The surface covered by this nanobody, on a DUF7716 domain-containing protein from Pseudomonas, was largely acidic. Aspartates and glutamates from helices, strands and loops lay among exposed aromatic and aliphatic side chains. The structures were modelled, and every effect on binding is a prediction drawn from them, not a measurement.

Target sequence: MKYNKTIKLADLIDFLKTQKKTLTYCVYGKGSSDKATLETDCVIDEYSEITDDDEEIFPENITQNNLEFWFTDELLEDVTFNVLKQKKSATNEEILKAIKHYNERDSFMDL

Starting nanobody: DVQLVESGGGLVQPGGSLRLSCAASGFTFSLRGMGWFRQAPGKEREFIGGIGWRGGFTYYAVSVKGRFTISRDNSKNTLYLQMNSLRPEDTAVYYCAASRGRRRPEYFEPAYWGQGTLVTVSS

Folding the sequences together gives this model.
Amino acid sequence: MKYNKTIKLADLIDFLKTQKKTLTYCVYGKGSSDKATLETDCVIDEYSEITDDDEEIFPENITQNNLEFWFTDELLEDVTFNVLKQKKSATNEEILKAIKHYNERDSFMDL
Amino acid sequence: DVQLVESGGGLVQPGGSLRLSCAASGFTFSLRGMGWFRQAPGKEREFIGGIGWRGGFTYYAVSVKGRFTISRDNSKNTLYLQMNSLRPEDTAVYYCAASRGRRRPEYFEPAYWGQGTLVTVSS
């Protein structure tokens, strides 16, 4: 997994299911994450930095391509782990639904 | 004017419990990861745990895992540390710290530090 790379959200979820540690990252995409599907493109990049004036500075490629912040790696990893503990055979759709649930509700989804 | 103000420290017997609070002001608390550090006399400052900007994604040093719980209330701009089963080796000044971003502060130098609150665990 590399910064500034476009992948399908399904492929990101396939990677998350391996539970392998990689780099520290955020996921970005066009428009709202609540409309994303498994076939939607997303971009992996660095965390934003927050200045002393509370201005959030996103990676240059994200800003230049008008991408929106979607998820942190921490959210994705914890939600995926939680889902797989509930259902070892969880599908990518079930994991995506749980990610969106957590992103909206600040709580894990019961399957 | 950024402030992180710890409270709740004090003297407690081994096996006891304390709850620390860290009141934040002067920055957007809900955008930042937060953490607790401690420094015993004559030792280096030690990271003991952190929490992500939304209140999940907690991490704990092995020395405190299972005994300490970090939480936050973004509506009150407050970070908490619940310390249970305290031991003499937990004696230290405890510091609240704010990350430079949304991720909890593990190995990164925090943007802001509190003044510290002393916890003494003594038989």
């Amino acid at each position: 997994m590399k910064y500034n790379k476009t992948i399908k959200l399904a492929d990101l979820i396939d990677f998350l299911k391996t539970q392998k540690k990689t780099l520290t990252y955020c996921v970005y995409g066009k428009g709202s994450s609540d409309k994303a599907t498994l076939e939607t493109d997303c971009v992996i990049d660095e965390y934003s930095e927050i200045t002393d004036d509370d201005e959030e500075i996103f990676p240059e490629n994200i800003t230049q391509n008008n991408l929106e912040f979607w998820f942190t790696d921490e959210l994705l990893e914890d939600v995926t782990f939680n889902v797989l503990k509930q259902k070892k055979s969880a599908t990518n759709e079930e994991i995506l639904k749980a990610i969106k649930h957590y992103n909206e509700r600040d709580s894990f989804m019961d399957l | 004017d950024v402030q992180l103000v710890e409270s709740g420290g004090g003297l407690v017997q081994p096996g006891g419990s304390l709850r620390l609070s860290c009141a934040a002001s002067g920055f957007t608390f809900s955008l930042r990861g937060m953490g607790w550090f401690r420094q015993a006399p004559g030792k280096e400052r030690e990271f003991i745990g952190g929490i992500g900007w939304r209140g999940g994604f907690t991490y704990y040093a092995v020395s405190v895992k299972g005994r300490f719980t970090i939480s936050r209330d973004n509506s009150k701009n407050t970070l908490y540390l619940q310390m249970n089963s305290l031991r003499p080796e937990d004696t230290a000044v405890y510091y609240c710290a704010a990350s430079r971003g949304r991720r909890r502060p593990e190995y990164f130098e925090p943007a802001y530090w509190g003044q510290g609150t002393l916890v003494t665990v003594s038989s």

Residues are numbered sequentially along each chain, not by an antibody scheme.

In the starting design, CDR1 used Thr28 and Arg32 to hold target Asp54. In CDR2, Trp53 lay against target Phe69, Arg54 reached target Asn103 and Asp106, and Phe57 covered a helical patch. CDR3 presented Arg100, Arg102, Arg103 and Arg104 to the region around target Tyr47, Ile50, Glu56 and Glu74. Each mutant was compared with the reference, meaning the best design up to that point.

## Mutant 1: R54L

R54L, in CDR2, was predicted to lower affinity sharply. Binder Arg54 had hydrogen-bonded to the backbone and side chain of target Asn103 and formed a salt bridge with target Asp106. Leucine's side chain can do neither, which probably explains why no reliable binding pose emerged.

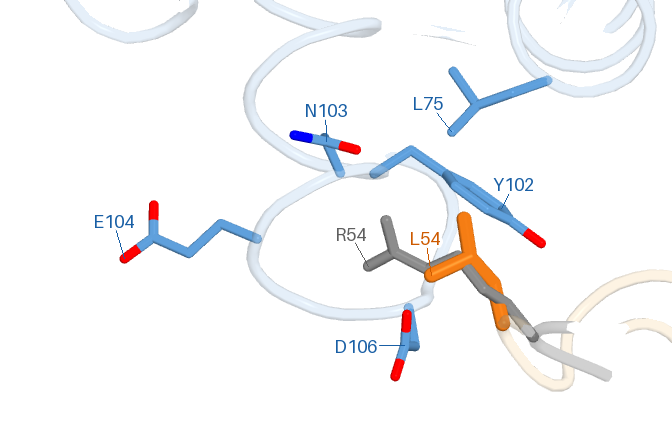
R54L beside target Asn103 and Asp106, with the old side chain gray, the new one orange and target residues blue. Only one of the repeated predictions is pictured each time, with dashes for its possible hydrogen bonds; a bond that most other predictions lack is treated as absent in the text.

## Mutant 2: G52S, F57L, Y107S

Between the reference and the mutant with G52S and F57L in CDR2 and Y107S in CDR3, the better predicted binder was the reference. Binder Phe57 had covered target Glu74, Leu75, Asp78 and Tyr102, whereas binder Gly52 only grazed the target and Tyr107 made no lasting contact. The mutant could not be placed with confidence, and no single edit could be blamed.

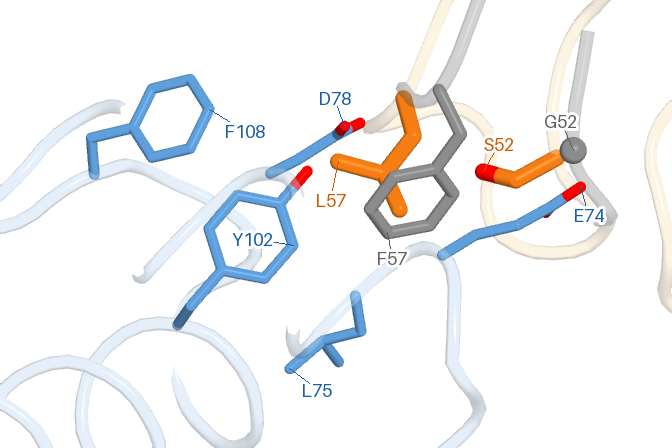
F57L and G52S near target Glu74, Leu75, Asp78 and Tyr102.

## Mutant 3: R100F, R102S, R103Y

For the CDR3 edits R100F, R102S and R103Y, the computed verdict was strongly destabilizing for binding. Binder Arg100 had paired backbones with target Ile50, while Arg102 and Arg103 had formed salt bridges to target Glu56 and Glu74, respectively. No convincing pose remained, plausibly because so much positive charge was removed opposite an acidic surface.

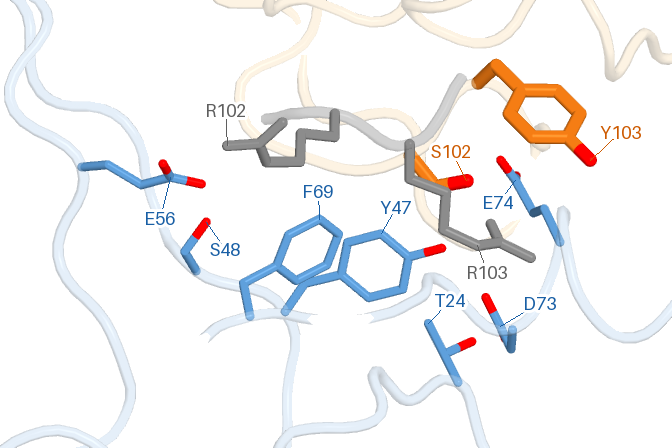
R102S and R103Y laid onto the reference pose, near target Tyr47, Glu56 and Glu74.

## Mutant 4: F57H, G101I, Y112N

Carrying F57H in CDR2 with G101I and Y112N in CDR3, the nanobody was expected to bind far more weakly than the reference. Binder Gly101 and Tyr112 had only brushed target Ile50 and Asp52, respectively. A more polar ring on the helical patch or a branched side chain replacing glycine could have hurt, but without a dependable pose the cause stayed open.

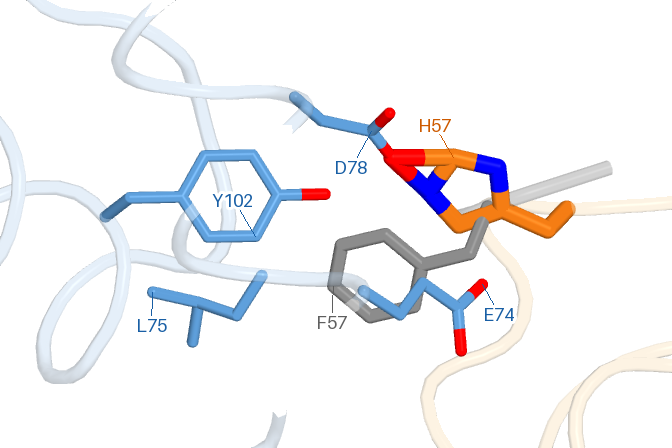
F57H among target Glu74, Leu75, Asp78 and Tyr102.

## Mutant 5: R103F

R103F, alone in CDR3, was predicted to be strongly affinity-lowering. The arginine had rested on target Thr24 and Tyr47 and paired with target Glu74, and the mutant found no settled pose. A large, wholly nonpolar ring may be a poor neighbour for that carboxylate.

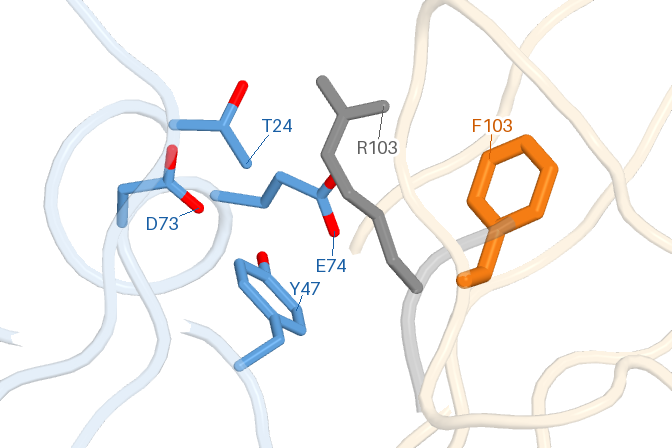
R103F beside target Thr24, Tyr47 and Glu74.

## Mutant 6: R102K

Of the reference and the R102K mutant, neither was the clearly better predicted binder, so the reference stayed. Lysine in CDR3 kept the salt bridge to target Glu56 and the packing against target Tyr47 and Phe69, and also touched target Thr72. Its long chain and charged tip apparently did the same job as arginine's.

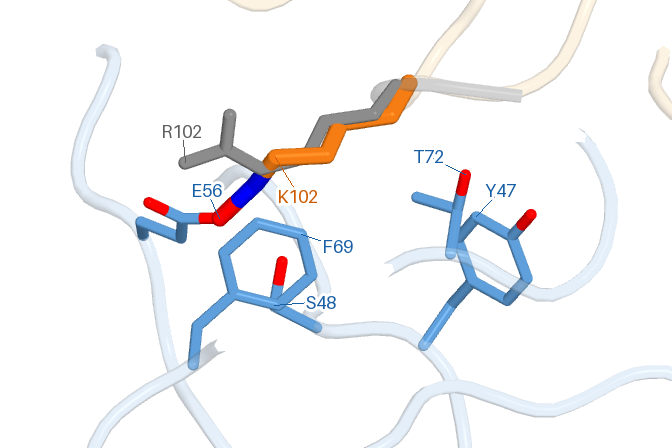
R102K among target Tyr47, Glu56, Phe69 and Thr72.

## Mutant 7: T28H, R54T, G56V

T28H in CDR1, with R54T and G56V in CDR2, was computed to destabilize binding severely. Binder Thr28 had hydrogen-bonded to target Asp54, and Gly56 had skimmed target Tyr102. No trustworthy pose was found. Losing binder Arg54 was a likely contributor, given R54L, although the other edits were not separated from it.

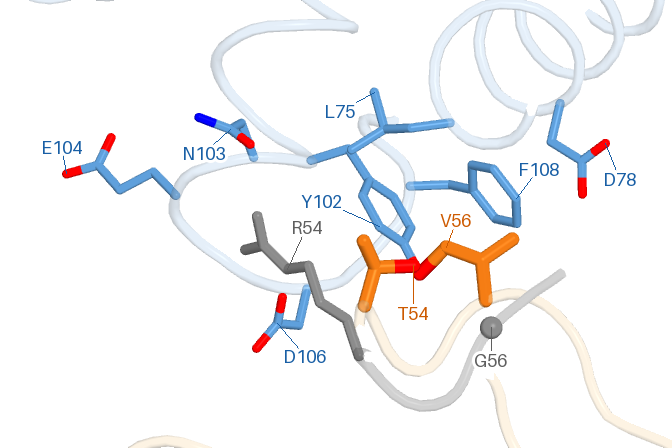
R54T and G56V near target Tyr102, Asn103 and Asp106.

## Mutant 8: W53Y, F57L, F108N

With W53Y and F57L in CDR2 and F108N in CDR3, the modelled interaction was stronger than that of the reference, and all three edits were carried forward. Binder Tyr53 kept the contact with target Phe69 and added Thr72. Binder Leu57 still covered target Leu75, Asp78 and Tyr102 but left Glu74, against which binder Arg104 now packed. Binder Gly55 gained a backbone hydrogen bond to target Tyr102, and binder Arg102 reached target Thr72.

Smaller side chains may have let CDR2 sit closer. Binder position 108 had no stable contact before or after, though an indirect effect could not be excluded.

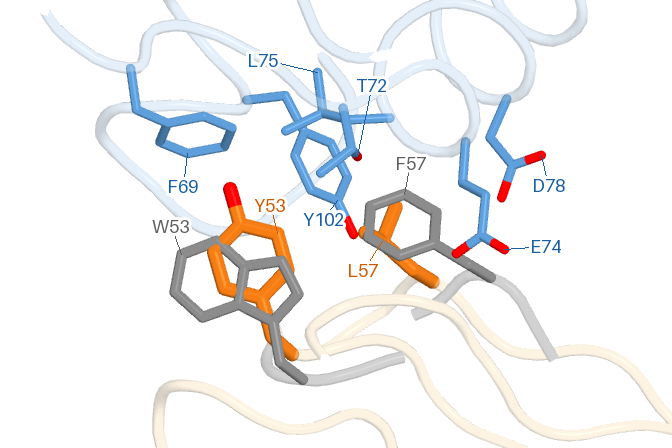
W53Y and F57L with target Phe69, Thr72, Leu75, Asp78 and Tyr102.

## Mutant 9: R54T

R54T on its own was predicted to lower affinity. Threonine managed a hydrogen bond to target Asp106 but gave up the salt bridge and all contact with target Asn103. Binder Tyr53 also lost target Thr72, and binder Gly55 its bond to target Tyr102, suggesting that the long arginine helped seat the rest of CDR2.

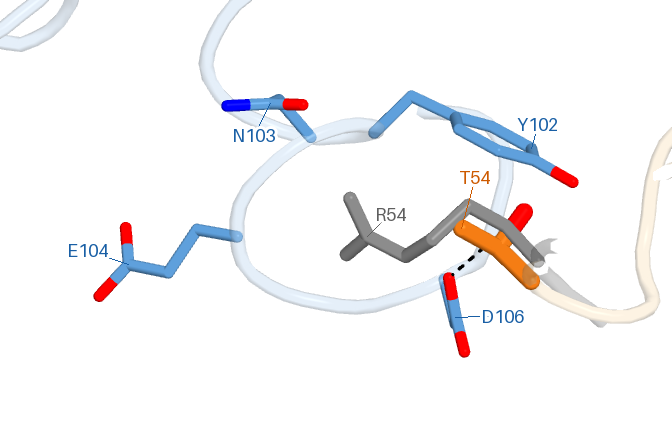
R54T beside target Tyr102, Asn103 and Asp106.

## Mutant 10: G56R

Set against the G56R mutant, the reference was expected to bind better. Where glycine had made little contact, the new CDR2 arginine hydrogen-bonded to target Tyr102 and the backbone of target Asp106. However, binder Tyr53 came off target Phe69, Gly55 lost its hydrogen bond, and Arg54 traded a bond to target Asn103 for one to the backbone of target Tyr102. The disturbance to the loop seemingly outweighed the added contacts.

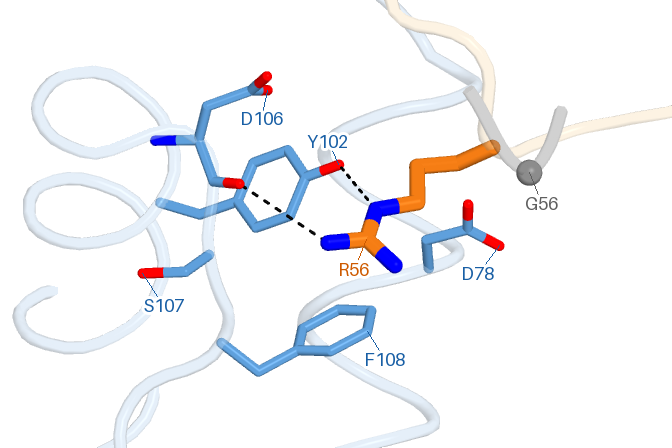
G56R near target Tyr102 and Asp106, with the old binder laid onto the new pose.

## Mutant 11: L31R, R102Y

For L31R in CDR1 with R102Y in CDR3, the computed verdict was neutral for binding, and neither edit was kept. Binder Arg31 formed salt bridges with target Asp54 and Glu56, where leucine had hardly engaged. The new tyrosine preserved packing against target Tyr47, Phe69 and Thr72 but offered Glu56 a hydrogen bond in place of a salt bridge. Charge gained in one loop may have offset charge lost in the other.

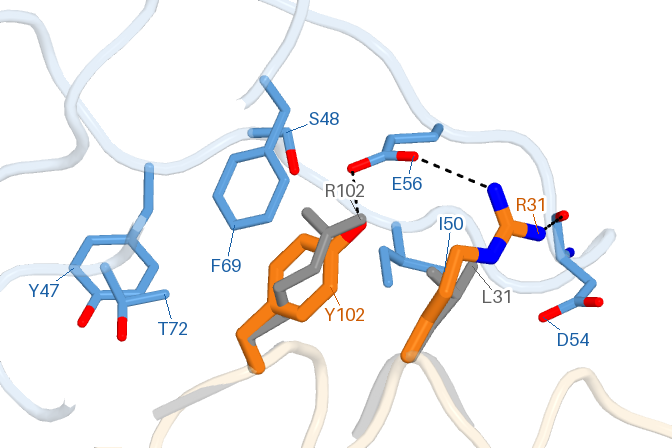
L31R and R102Y with target Tyr47, Asp54, Glu56 and Phe69.

## Mutant 12: T28N, R103H

Carrying T28N in CDR1 and R103H in CDR3, the nanobody was predicted to bind more strongly, and it became the reference. Binder Asn28 kept the backbone hydrogen bond to target Asp54 and packed against it instead of bonding through its side chain. Binder His103 retained target Tyr47 but lost Thr24 and the Glu74 salt bridge, while binder Tyr107 took up target Thr24. These exchanges did not readily explain the gain.

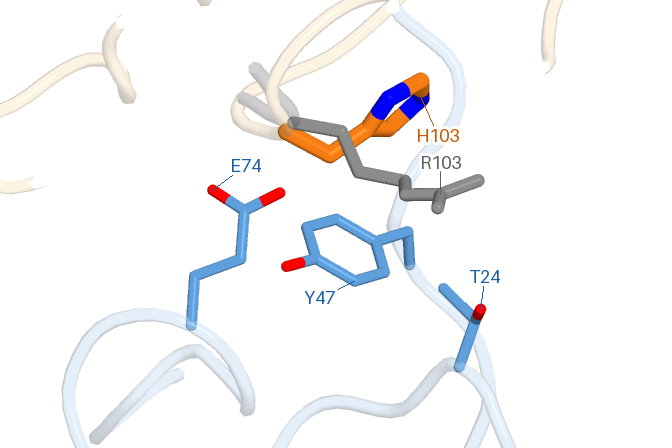
R103H beside target Thr24, Tyr47 and Glu74.

## Mutant 13: H103R

The reversal H103R was predicted to preserve affinity, so histidine stayed. Arginine recovered target Thr24 and the salt bridge to target Glu74, amid mixed gains and losses elsewhere. With the two residues about equivalent here, T28N was the likelier source of the preceding improvement. Histidine, unlike phenylalanine, can hydrogen-bond, which may be why this position tolerated one ring and not the other.

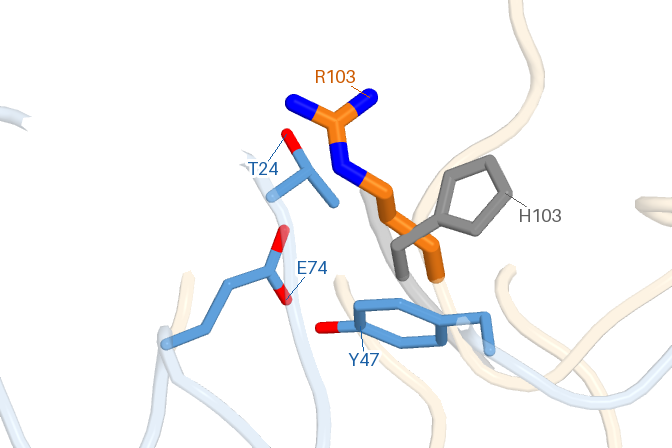
H103R beside target Thr24, Tyr47 and Glu74.

## Mutant 14: R54K, G55F

Of the reference and the mutant with R54K and G55F in CDR2, the reference was the better modelled binder. Binder Lys54 only grazed target Asp106 and lost the hydrogen bonds to target Asn103. Binder Phe55 lay against target Leu75, Tyr102 and Asp106 but lacked glycine's backbone bond. Positive charge alone may not replace arginine's branched hydrogen-bonding group, though the neighbouring ring could equally have been responsible.

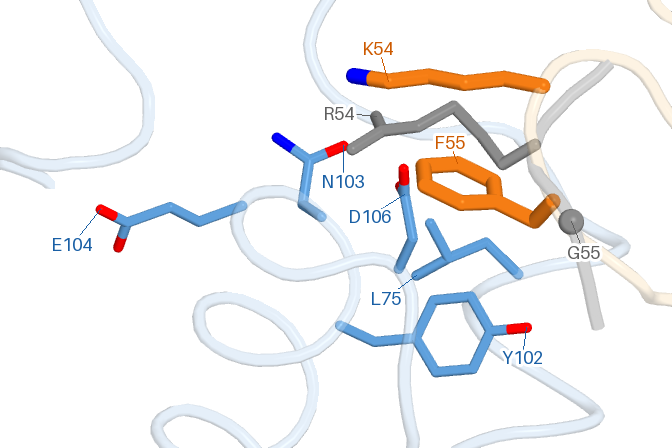
R54K and G55F near target Leu75, Tyr102, Asn103 and Asp106.

## Mutant 15: G101S

G101S, in CDR3, was computed to stabilize binding and was carried forward. Glycine had scarcely met target Ile50, whereas serine packed against target Tyr47. Binder Leu31 settled onto target Ile50 and Asp54, and binder Arg54 bonded to the backbone of target Tyr102. In exchange, binder Gly55 lost its hydrogen bond, and Leu57 left target Leu75 and Tyr102. A small side chain may have filled a gap or steadied the loop.

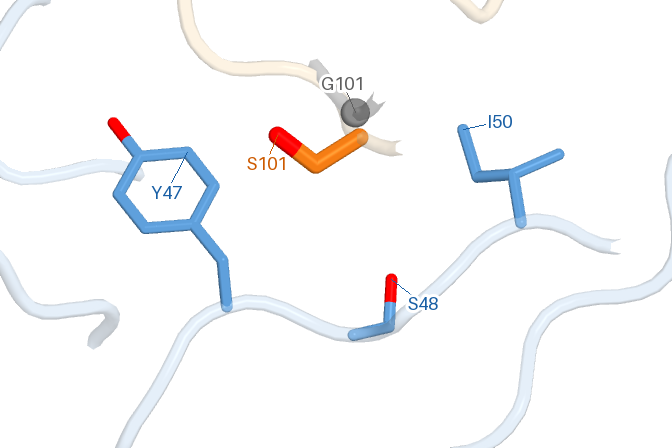
G101S beside target Tyr47, Ser48 and Ile50.

## Mutant 16: R32K, S101M, Y112L

With R32K in CDR1 and S101M and Y112L in CDR3, the predicted interaction was far weaker than that of the reference. Binder Lys32 still touched target Ile50 but lost the bond to the Thr51 backbone and the salt bridge to Asp54. Binder Leu112 lost tyrosine's bond to the backbone of target Asp52, while Met101 stayed on target Tyr47. Binder Leu31 and Leu57 also shed contacts. The missing polar bonds were a plausible cause, but methionine's bulk could have contributed.

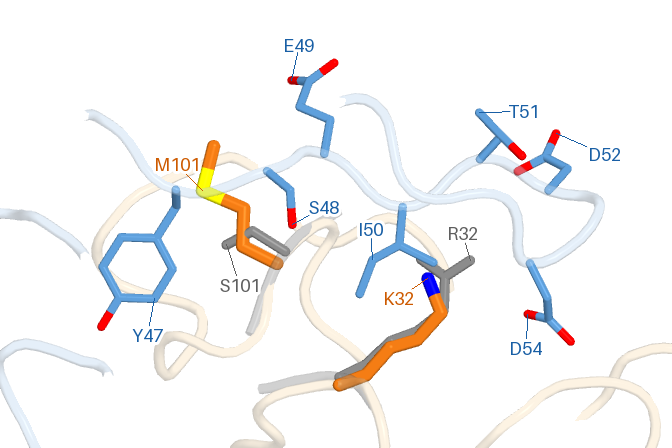
R32K and S101M with target Tyr47, Ile50, Thr51 and Asp54.

## The resulting design

The best design was mutant 15, carrying T28N, W53Y, F57L, G101S, R103H and F108N. It was predicted to bind far better than the starting nanobody, through a confidently modelled interface.

Final sequence: DVQLVESGGGLVQPGGSLRLSCAASGFNFSLRGMGWFRQAPGKEREFIGGIGYRGGLTYYAVSVKGRFTISRDNSKNTLYLQMNSLRPEDTAVYYCAASRSRHRPEYNEPAYWGQGTLVTVSS

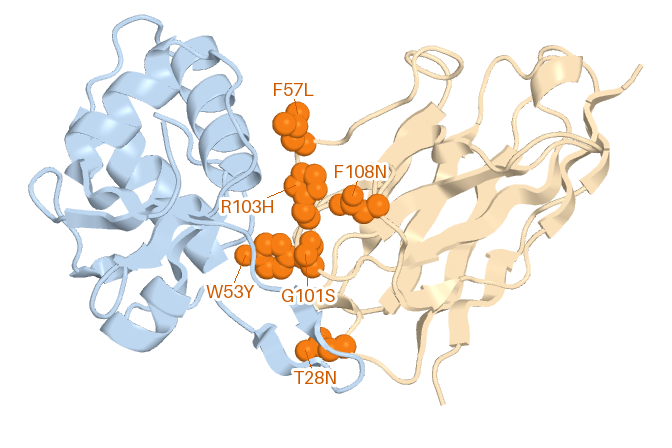
The whole final complex, with the target pale blue, the binder pale orange and side chains that differ from the start as orange spheres.

## What the target wanted

The predictions favored long basic side chains at particular target acids. The clearest case was binder Arg54, on target Asn103 and Asp106, where every mutant lacking the arginine fared worse. Binder Arg32 held target Thr51 and Asp54, though it was changed only alongside other edits. Binder Arg104, never edited, paired with target Glu74, and Arg100 held target Ile50 through its backbone.

Along target Tyr47 there was more latitude. Binder position 102 accepted arginine or lysine opposite target Glu56, or tyrosine when accompanied by L31R. Position 103 suited arginine or histidine, which hydrogen-bonded to target Glu74 in the final model, and position 101 preferred serine to glycine. The models also favored binder Asn28 against target Asp54, Tyr53 on target Phe69 and Thr72, and Leu57 at target Asp78, each introduced as part of a combination.

The predictions argued against phenylalanine at binder position 103, stripping several CDR3 arginines at once, and bulky replacements for binder Gly55 and Gly56, although only the latter was tested alone. In that part of CDR2, new contacts appeared not to repay the hydrogen bonds lost around them.